The starting design is a nanobody (VHH) modelled against a HicA family addiction module toxin from Massilia. Structures and outcomes alike are computed, and no binding has been measured. Numbering is sequential along each chain and follows no antibody scheme.

Target: MPRRRVDVEKGLLKKGFRRREGDHHYYNYFNTQGKKTAVFTKTSHSHTEISASVISLMAKQCKLSRQTFDMLVDCPLSQQEYETLLILGGHVSPVTPGE

Starting design: QVQLVESGGGLVQAGGSLRLSCAASGFTISRSLNYWYRQAPGKEREWVAAIVGSGGSTRYADSVKGRFTISRDNAKNTVYLQMNSLKPEDTAVYYCNVLRLDAAGIADPYWGQGTQVTVSA

A model of the two together, with the target as the first chain:
Amino acid sequence: MPRRRVDVEKGLLKKGFRRREGDHHYYNYFNTQGKKTAVFTKTSHSHTEISASVISLMAKQCKLSRQTFDMLVDCPLSQQEYETLLILGGHVSPVTPGE
Amino acid sequence: QVQLVESGGGLVQAGGSLRLSCAASGFTISRSLNYWYRQAPGKEREWVAAIVGSGGSTRYADSVKGRFTISRDNAKNTVYLQMNSLKPEDTAVYYCNVLRLDAAGIADPYWGQGTQVTVSA
């Protein structure tokens, strides 16, 4: 199912992703300490909707199934919970417990 | 095969209590994030509670805060929802949900079949 690009982008921005401009709008995940990670995705400059196939690619880039990606964008998956999944999956380094 | 089975639903009078159980098989819940959702007839499914991490950190929707308690027993591979001070507006099908990682580290959701909770006035 396609989604409005701005809704997806707003969701990512609320969950620790930061936007960078290039040939696409790039969204890099910054961890709960503000450190840039290797996890990122991107959206095009032009279309008002993102196709279902592109959302599935974005979800995979975020290390999520499409259904879990929708939970990230729409809630209830919090940034802290997303980061827990990324750490457990070996995609980002653990944050020290006192942080 | 990943399987979640909810139980403990039923009919209860307002002010009463129920404890829901979600028994997991095919994976160990200690490596997953666990959620309860509910869906009333004609409404969208809404999140109720979460329990995450090895320390069992919890979060609750505002509508249930102070009345519901999510917990888990890793030895029994089971997640619980203790529901106290029930109101008619708590009437819904309650669903257990888990986010777990596959071998590639990709997080997928798994859902139980749901258990009906009916709170009479």

The binder's Tyr35 (CDR1) hydrogen-bonds to target Glu81, while its Arg59 (CDR2) forms a salt bridge with that glutamate and a hydrogen bond to the backbone of target Pro76. Binder Leu33 and Val52 also pack against Glu81, and framework residues Tyr37 and Trp47 rest on Pro76. From CDR3, Leu99 and Leu101 cover a helical surface that includes target Met71, Leu85 and Leu88, and the backbone of Ala107 pairs with the target loop at Lys63 and Ser65.

Each variant is made from, and compared with, the best design so far, called the parent sequence.

## Variant 1: position 109

Tyrosine in place of Pro109 in CDR3 gives a predicted loss. Proline packs on target Gln67, whereas the tyrosine also reaches Thr68 and Met71. Binder Tyr35 and Asp108 gain contacts too, so the contacts alone do not explain the loss. The parent sequence is kept.

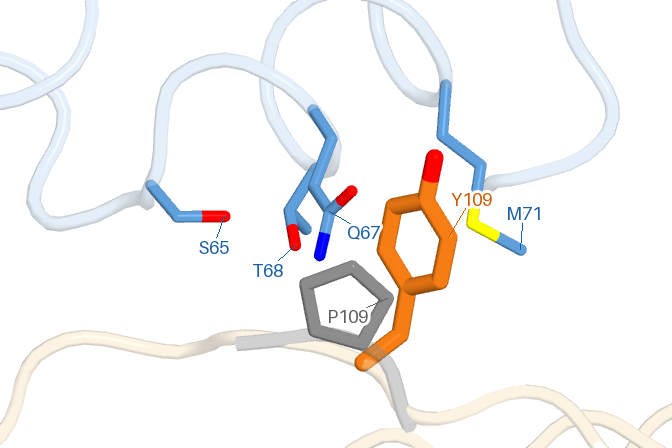
Tyrosine (orange) in place of binder Pro109 (gray), with target Ser65, Gln67, Thr68 and Met71 (blue). Only one of the repeated predictions is pictured each time, with dashes for its possible hydrogen bonds; a bond that most other predictions lack is treated as absent in the text.

## Variant 2: positions 35, 59 and 108

With leucine in place of Tyr35, serine in place of Arg59 and tyrosine in place of Asp108, predicted affinity is lower. Leucine still touches target Glu81 but cannot hydrogen-bond to it, serine makes no lasting contact, and the new tyrosine packs on target Ser65 without the aspartate's hydrogen bond. Binder Trp47 leaves target Pro76 and hydrogen-bonds to Glu81, perhaps in partial compensation. The lost polar bonds are a plausible cause, though no single substitution can be blamed. None is retained.

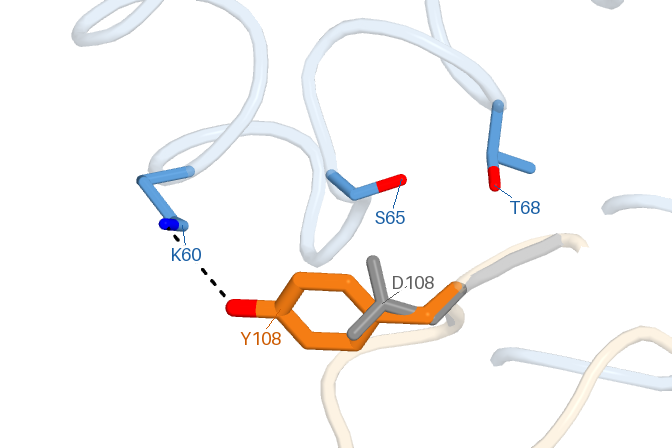
Tyrosine in place of binder Asp108, with target Lys60, Ser65 and Thr68.

## Variant 3: position 108

Asparagine in place of Asp108 in CDR3 is superior by the score and enters the parent sequence. The aspartate hydrogen-bonds to target Ser65, while the asparagine only grazes Ser65 and Thr68. The contacts do not account for the gain. One possibility is that a neutral amide costs less to shield from water than a carboxylate.

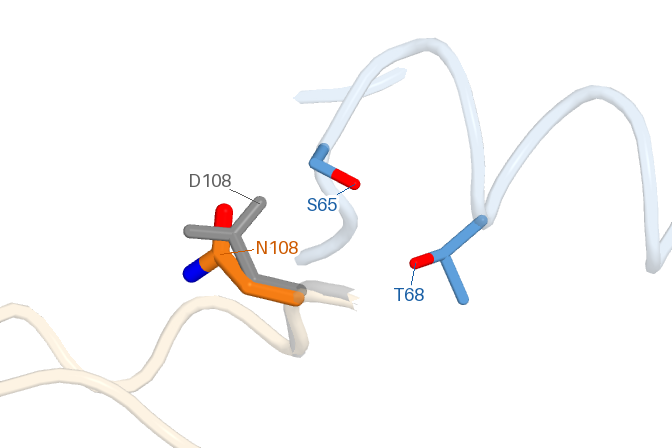
Asparagine in place of binder Asp108, with target Ser65 and Thr68.

## Variant 4: position 109

Tyrosine in place of Pro109, now alongside Asn108, produces a large predicted loss and is discarded. The ring keeps proline's contact with target Gln67 and adds Thr68, and binder Tyr35 picks up target Met71. Added contact has not helped in either background, which suggests that a bulky side chain fits poorly here.

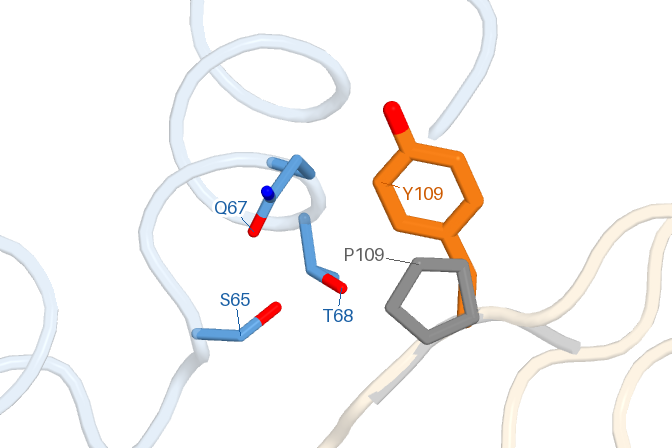
Tyrosine in place of binder Pro109, with target Ser65, Gln67 and Thr68.

## Variant 5: positions 50, 59 and 101

A variant with glycine in place of Ala50, lysine in place of Arg59 and glycine in place of Leu101 is inferior by the score, so the parent sequence stands. Lysine preserves both the salt bridge to target Glu81 and the hydrogen bond to the Pro76 backbone. The glycines give up a faint contact with Glu81 and the leucine's packing on target Leu88. Losing that hydrophobic contact may be the cost, but the substitutions are not separated.

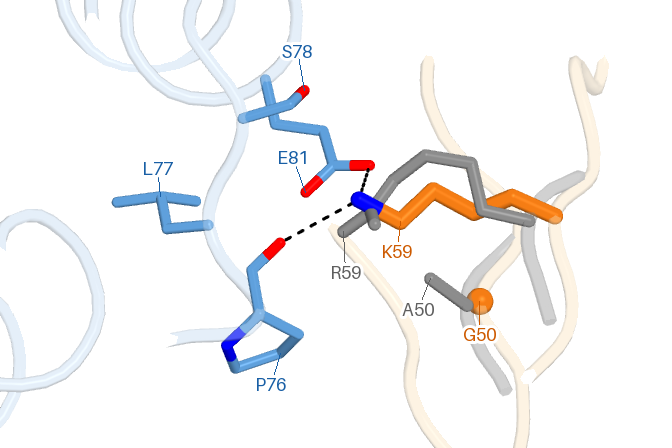
Lysine in place of binder Arg59 and glycine in place of Ala50, with target Pro76, Leu77, Ser78 and Glu81.

## Variant 6: positions 31, 33 and 108

Predicted affinity is much lower with leucine in place of Arg31, tryptophan in place of Leu33 and serine in place of Asn108. Position 31 loses its light touch on target Leu88. Tryptophan meets the same target residues as Leu33 (Glu81, Thr84 and Leu85), and serine is as loosely engaged as asparagine. Elsewhere, binder Tyr35 stops packing on Glu81, Leu99 leaves Leu85, and Ala107 loses its backbone bond to target Lys63. The large indole may be prying its neighbours away, although it is not tested alone. The set is dropped.

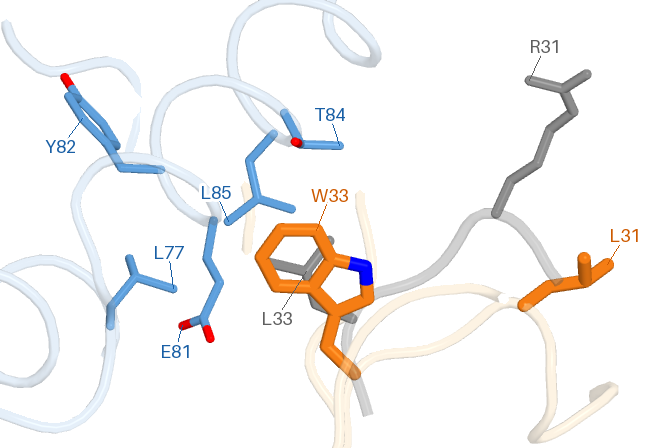
Tryptophan in place of binder Leu33 and leucine in place of Arg31, with target Glu81, Thr84 and Leu85.

## Variant 7: position 99

Proline in place of Leu99 in CDR3 brings a large predicted loss. Leucine spans target Thr68, Met71 and Leu85, but proline reaches only Leu85. The compact ring probably leaves this largely nonpolar patch underfilled, and it may also distort the loop's backbone. New contacts from binder Tyr35, Leu101 and Trp111 do not make up the difference, and Leu99 stays.

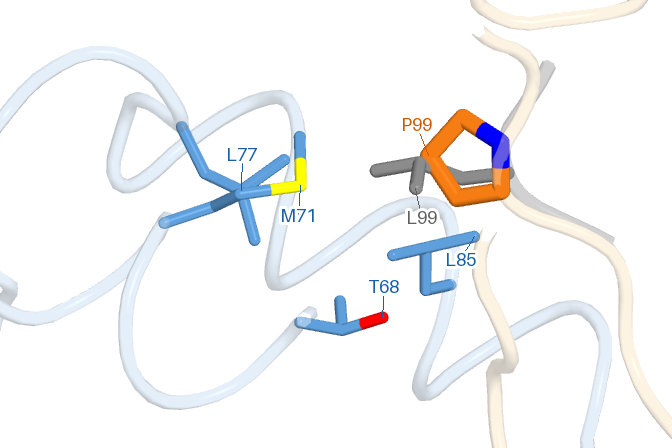
Proline in place of binder Leu99, with target Thr68, Met71, Leu77 and Leu85.

## Variant 8: positions 35, 50 and 59

Combining histidine in place of Tyr35, methionine in place of Ala50 and glutamine in place of Arg59 is far inferior by the score. Histidine packs on target Met71 and no longer bonds to Glu81, while glutamine merely brushes target Pro76. Methionine adds packing on Pro76 and Glu81, but it cannot satisfy a carboxylate. Glu81 is probably left covered without its polar partners. The parent sequence is unchanged.

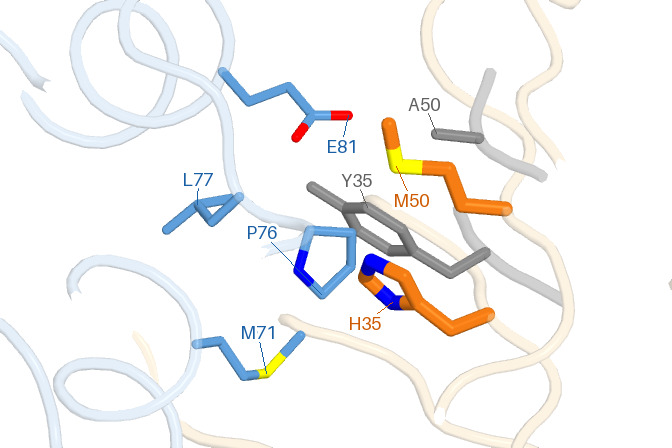
Histidine in place of binder Tyr35 and methionine in place of Ala50, with target Met71, Pro76, Leu77 and Glu81.

## Variant 9: position 59

With phenylalanine in place of Arg59 in CDR2, predicted affinity is far lower, and the variant is set aside. The complex cannot be placed reliably, so no new contacts can be read. A phenyl ring can supply neither the charge for target Glu81 nor the hydrogen bond to the Pro76 backbone, which likely explains the result.

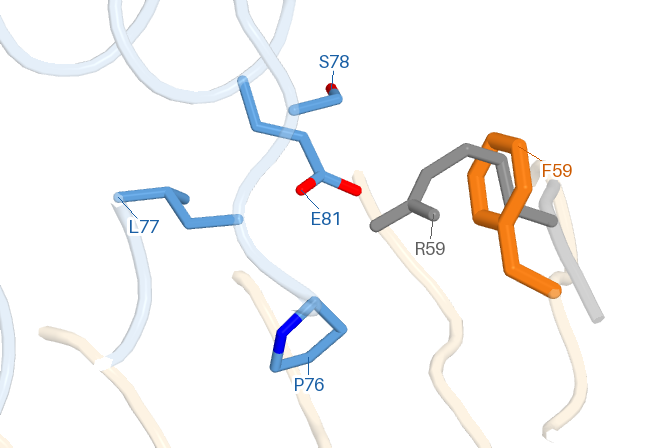
Phenylalanine in place of binder Arg59, with target Pro76, Leu77, Ser78 and Glu81.

## Variant 10: position 59

Asparagine in place of Arg59 leads to a large predicted loss. Although polar, it is short and uncharged, and it holds no stable contact where arginine links target Pro76 and Glu81. Taken with the phenylalanine result, this suggests that the site needs reach and positive charge. Arg59 remains.

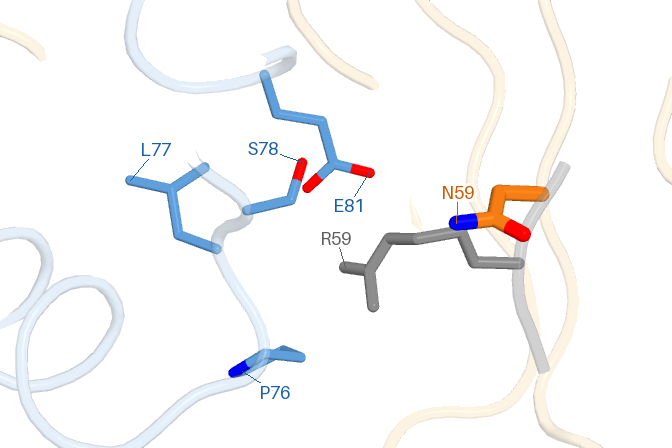
Asparagine in place of binder Arg59, with target Pro76, Leu77, Ser78 and Glu81.

## Variant 11: position 52

Tyrosine in place of Val52 in CDR2 gives a predicted gain and is carried forward. Valine packs only on target Glu81, whereas the ring extends along the helix to Gln80 as well. Binder Trp111 also gains contact with target Met71. A flat ring lying over the carbon stems of these polar side chains plausibly covers the helix better.

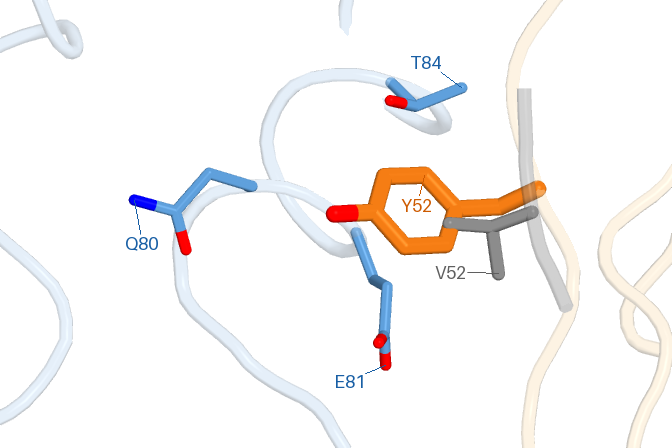
Tyrosine in place of binder Val52, with target Gln80, Glu81 and Thr84.

## Variant 12: positions 33, 99 and 105

Phenylalanine in place of Leu33, proline in place of Leu99 and serine in place of Gly105 together are far inferior by the score and are not kept. The modelled arrangement is too uncertain to assign contacts. In the parent sequence, both leucines pack on target Leu85, and the glycine's backbone bonds to target His91. Proline at 99 already gave a large predicted loss alone, so little can be inferred about the other substitutions.

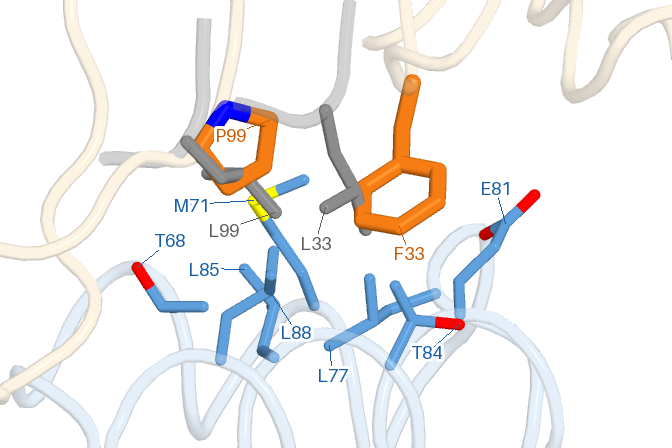
Phenylalanine in place of binder Leu33 and proline in place of Leu99, with target Thr68, Met71, Glu81, Thr84 and Leu85.

## Variant 13: position 101

Predicted affinity is much lower with arginine in place of Leu101 in CDR3. The contact with target Leu88 disappears, and the arginine lies against Gly89 without forming a salt bridge. Glycine here, in variant 5, also lost Leu88, so a hydrophobic side chain appears to suit this end of the helix. The leucine is retained.

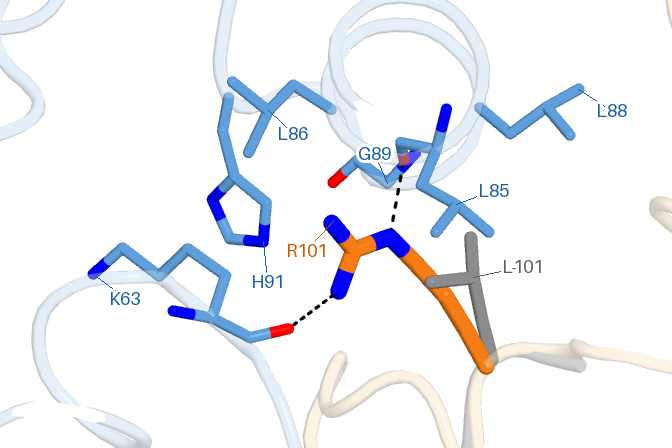
Arginine in place of binder Leu101, with target Leu85, Leu88, Gly89 and His91.

## Variant 14: position 105

A large predicted loss follows from aspartate in place of Gly105 in CDR3. The backbone hydrogen bond to target His91 is gone, and the aspartate finds no partner. Binder Leu33 loses target Thr84, Leu99 loses Thr68, and Tyr35 shifts its packing from Glu81 to Met71 and Pro76. These scattered changes suggest that the loop relies on glycine's small size or backbone freedom to seat itself. The parent sequence keeps Gly105.

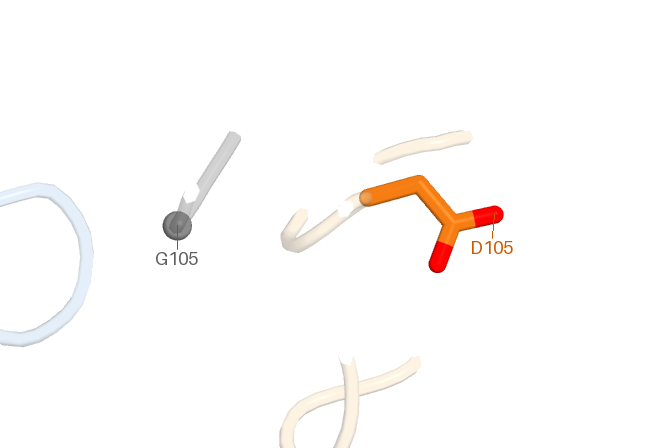
Aspartate in place of binder Gly105, with the previous binder overlaid on the new pose and no target residue near enough to draw.

## Variant 15: positions 33, 100 and 109

The variant with valine in place of Leu33, lysine in place of Arg100 and alanine in place of Pro109 is superior by the score and becomes the parent sequence. Valine keeps the packing on target Glu81, Thr84 and Leu85, alanine keeps Gln67, and neither residue at 100 engages the target steadily. Binder Arg31 now packs on target Leu88 and hydrogen-bonds to its backbone, while Tyr35 gains target Met71 and Trp111 loses it. Smaller side chains may let the binder settle closer, but the credit belongs to the set as a whole.

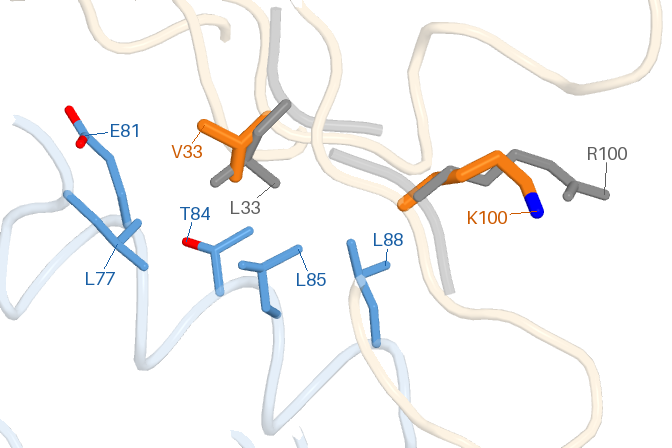
Valine in place of binder Leu33 and lysine in place of Arg100, with target Glu81, Thr84, Leu85 and Leu88.

## Variant 16: position 99

Lysine in place of Leu99 gives a predicted loss and is not adopted. In this parent sequence the leucine packs on target Thr68, Met71, Leu77 and Leu85, of which lysine keeps Thr68 and Leu85. Binder Tyr35 also loses Met71, and Ile106 loses target Ser65. Lysine's carbon chain may partly mimic leucine, but like proline it seems to fill the nonpolar patch incompletely.

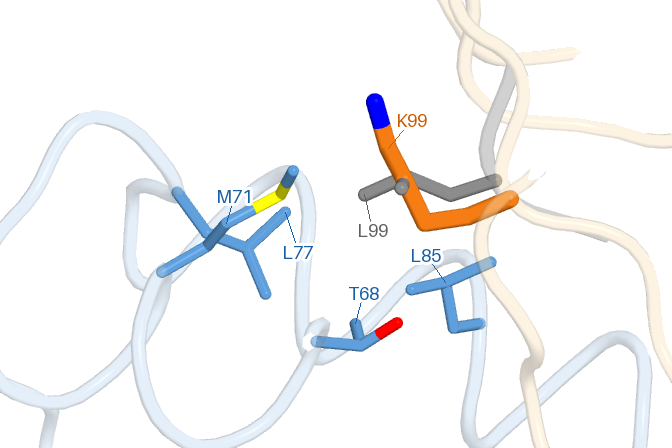
Lysine in place of binder Leu99, with target Thr68, Met71, Leu77 and Leu85.

## Variant 17: position 97

With glycine in place of Asn97 at the base of CDR3, predicted affinity is lower. Asparagine makes only marginal contact with target Met71, yet its removal also costs the packing of binder Arg31 on target Leu88, Val33 on Thr84 and Tyr35 on Leu77. Asn97 may therefore act mainly by supporting CDR1, and it stays.

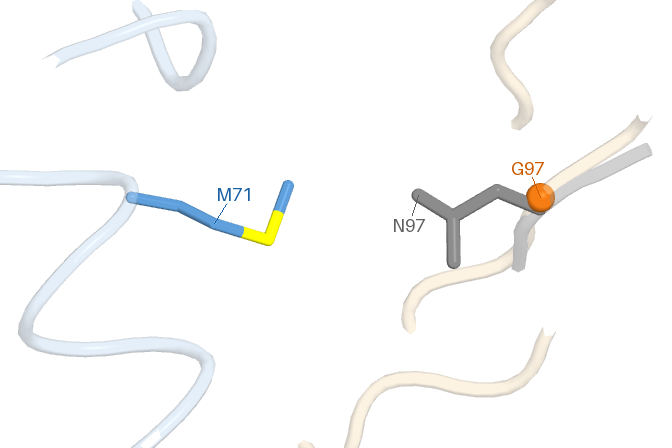
Glycine in place of binder Asn97, with target Met71.

## Variant 18: position 52

Histidine in place of Tyr52 leaves predicted affinity essentially unchanged. The smaller ring still packs on target Gln80 and Glu81, although binder Val33 loses target Thr84 and Tyr35 loses Leu77. Covering the helix with a ring appears to matter more than tyrosine's hydroxyl. The parent sequence retains tyrosine.

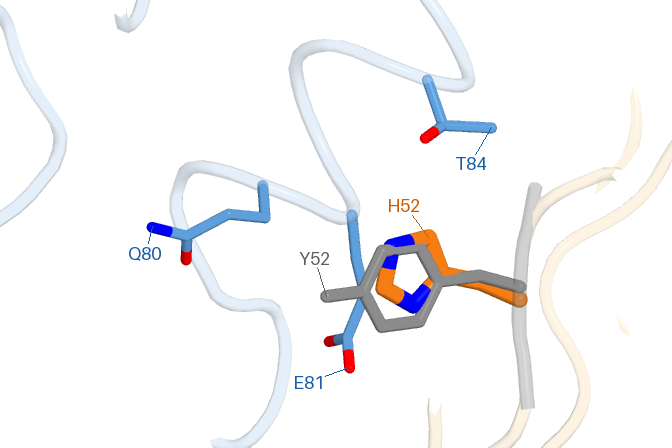
Histidine in place of binder Tyr52, with target Gln80, Glu81 and Thr84.

## The final design

The best design overall is variant 15, which carries Val33, Tyr52, Lys100, Asn108 and Ala109. It is far superior to the starting design by the score, and its interface is predicted with confidence.

Final design: QVQLVESGGGLVQAGGSLRLSCAASGFTISRSVNYWYRQAPGKEREWVAAIYGSGGSTRYADSVKGRFTISRDNAKNTVYLQMNSLKPEDTAVYYCNVLKLDAAGIANAYWGQGTQVTVSA

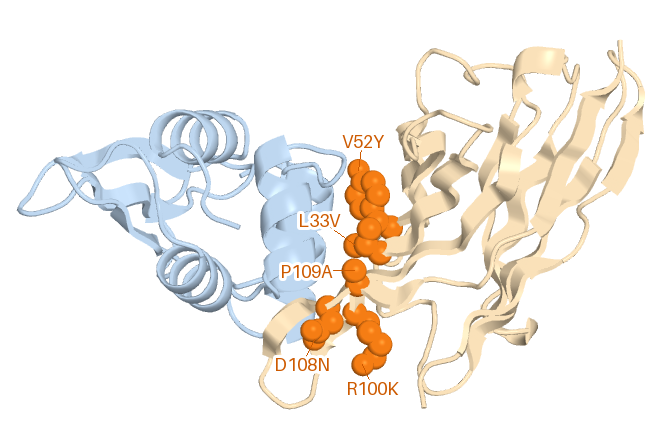
The final complex, with the target pale blue, the binder pale orange and the side chains that differ from the start as orange spheres.

## What the target wants

The predictions favor polar partners for target Glu81: a long, positive side chain at binder position 59 that also bonds to the Pro76 backbone, and a hydrogen-bond donor such as Tyr35. Arginine is the best supported choice at 59, since lysine keeps its bonds but appears only in an inferior combination. Tyrosine or histidine suits position 52, over target Gln80 and Glu81.

The nonpolar surface formed by target Met71, Leu77, Leu85 and Leu88 favors leucines at binder positions 99 and 101, with a modest aliphatic residue at 33 and Arg31 bonding to the Leu88 backbone. CDR3 does best with Gly105 and Asn97 intact, the Ala107 backbone paired with target Lys63 and Ser65, and asparagine rather than aspartate at 108.

The predictions disfavor uncharged residues at binder position 59, proline at 99, positive charge at 99 or 101, aspartate at 105 and tyrosine at 109. Large aromatics at 33 also look unfavorable, though they are seen only alongside other substitutions.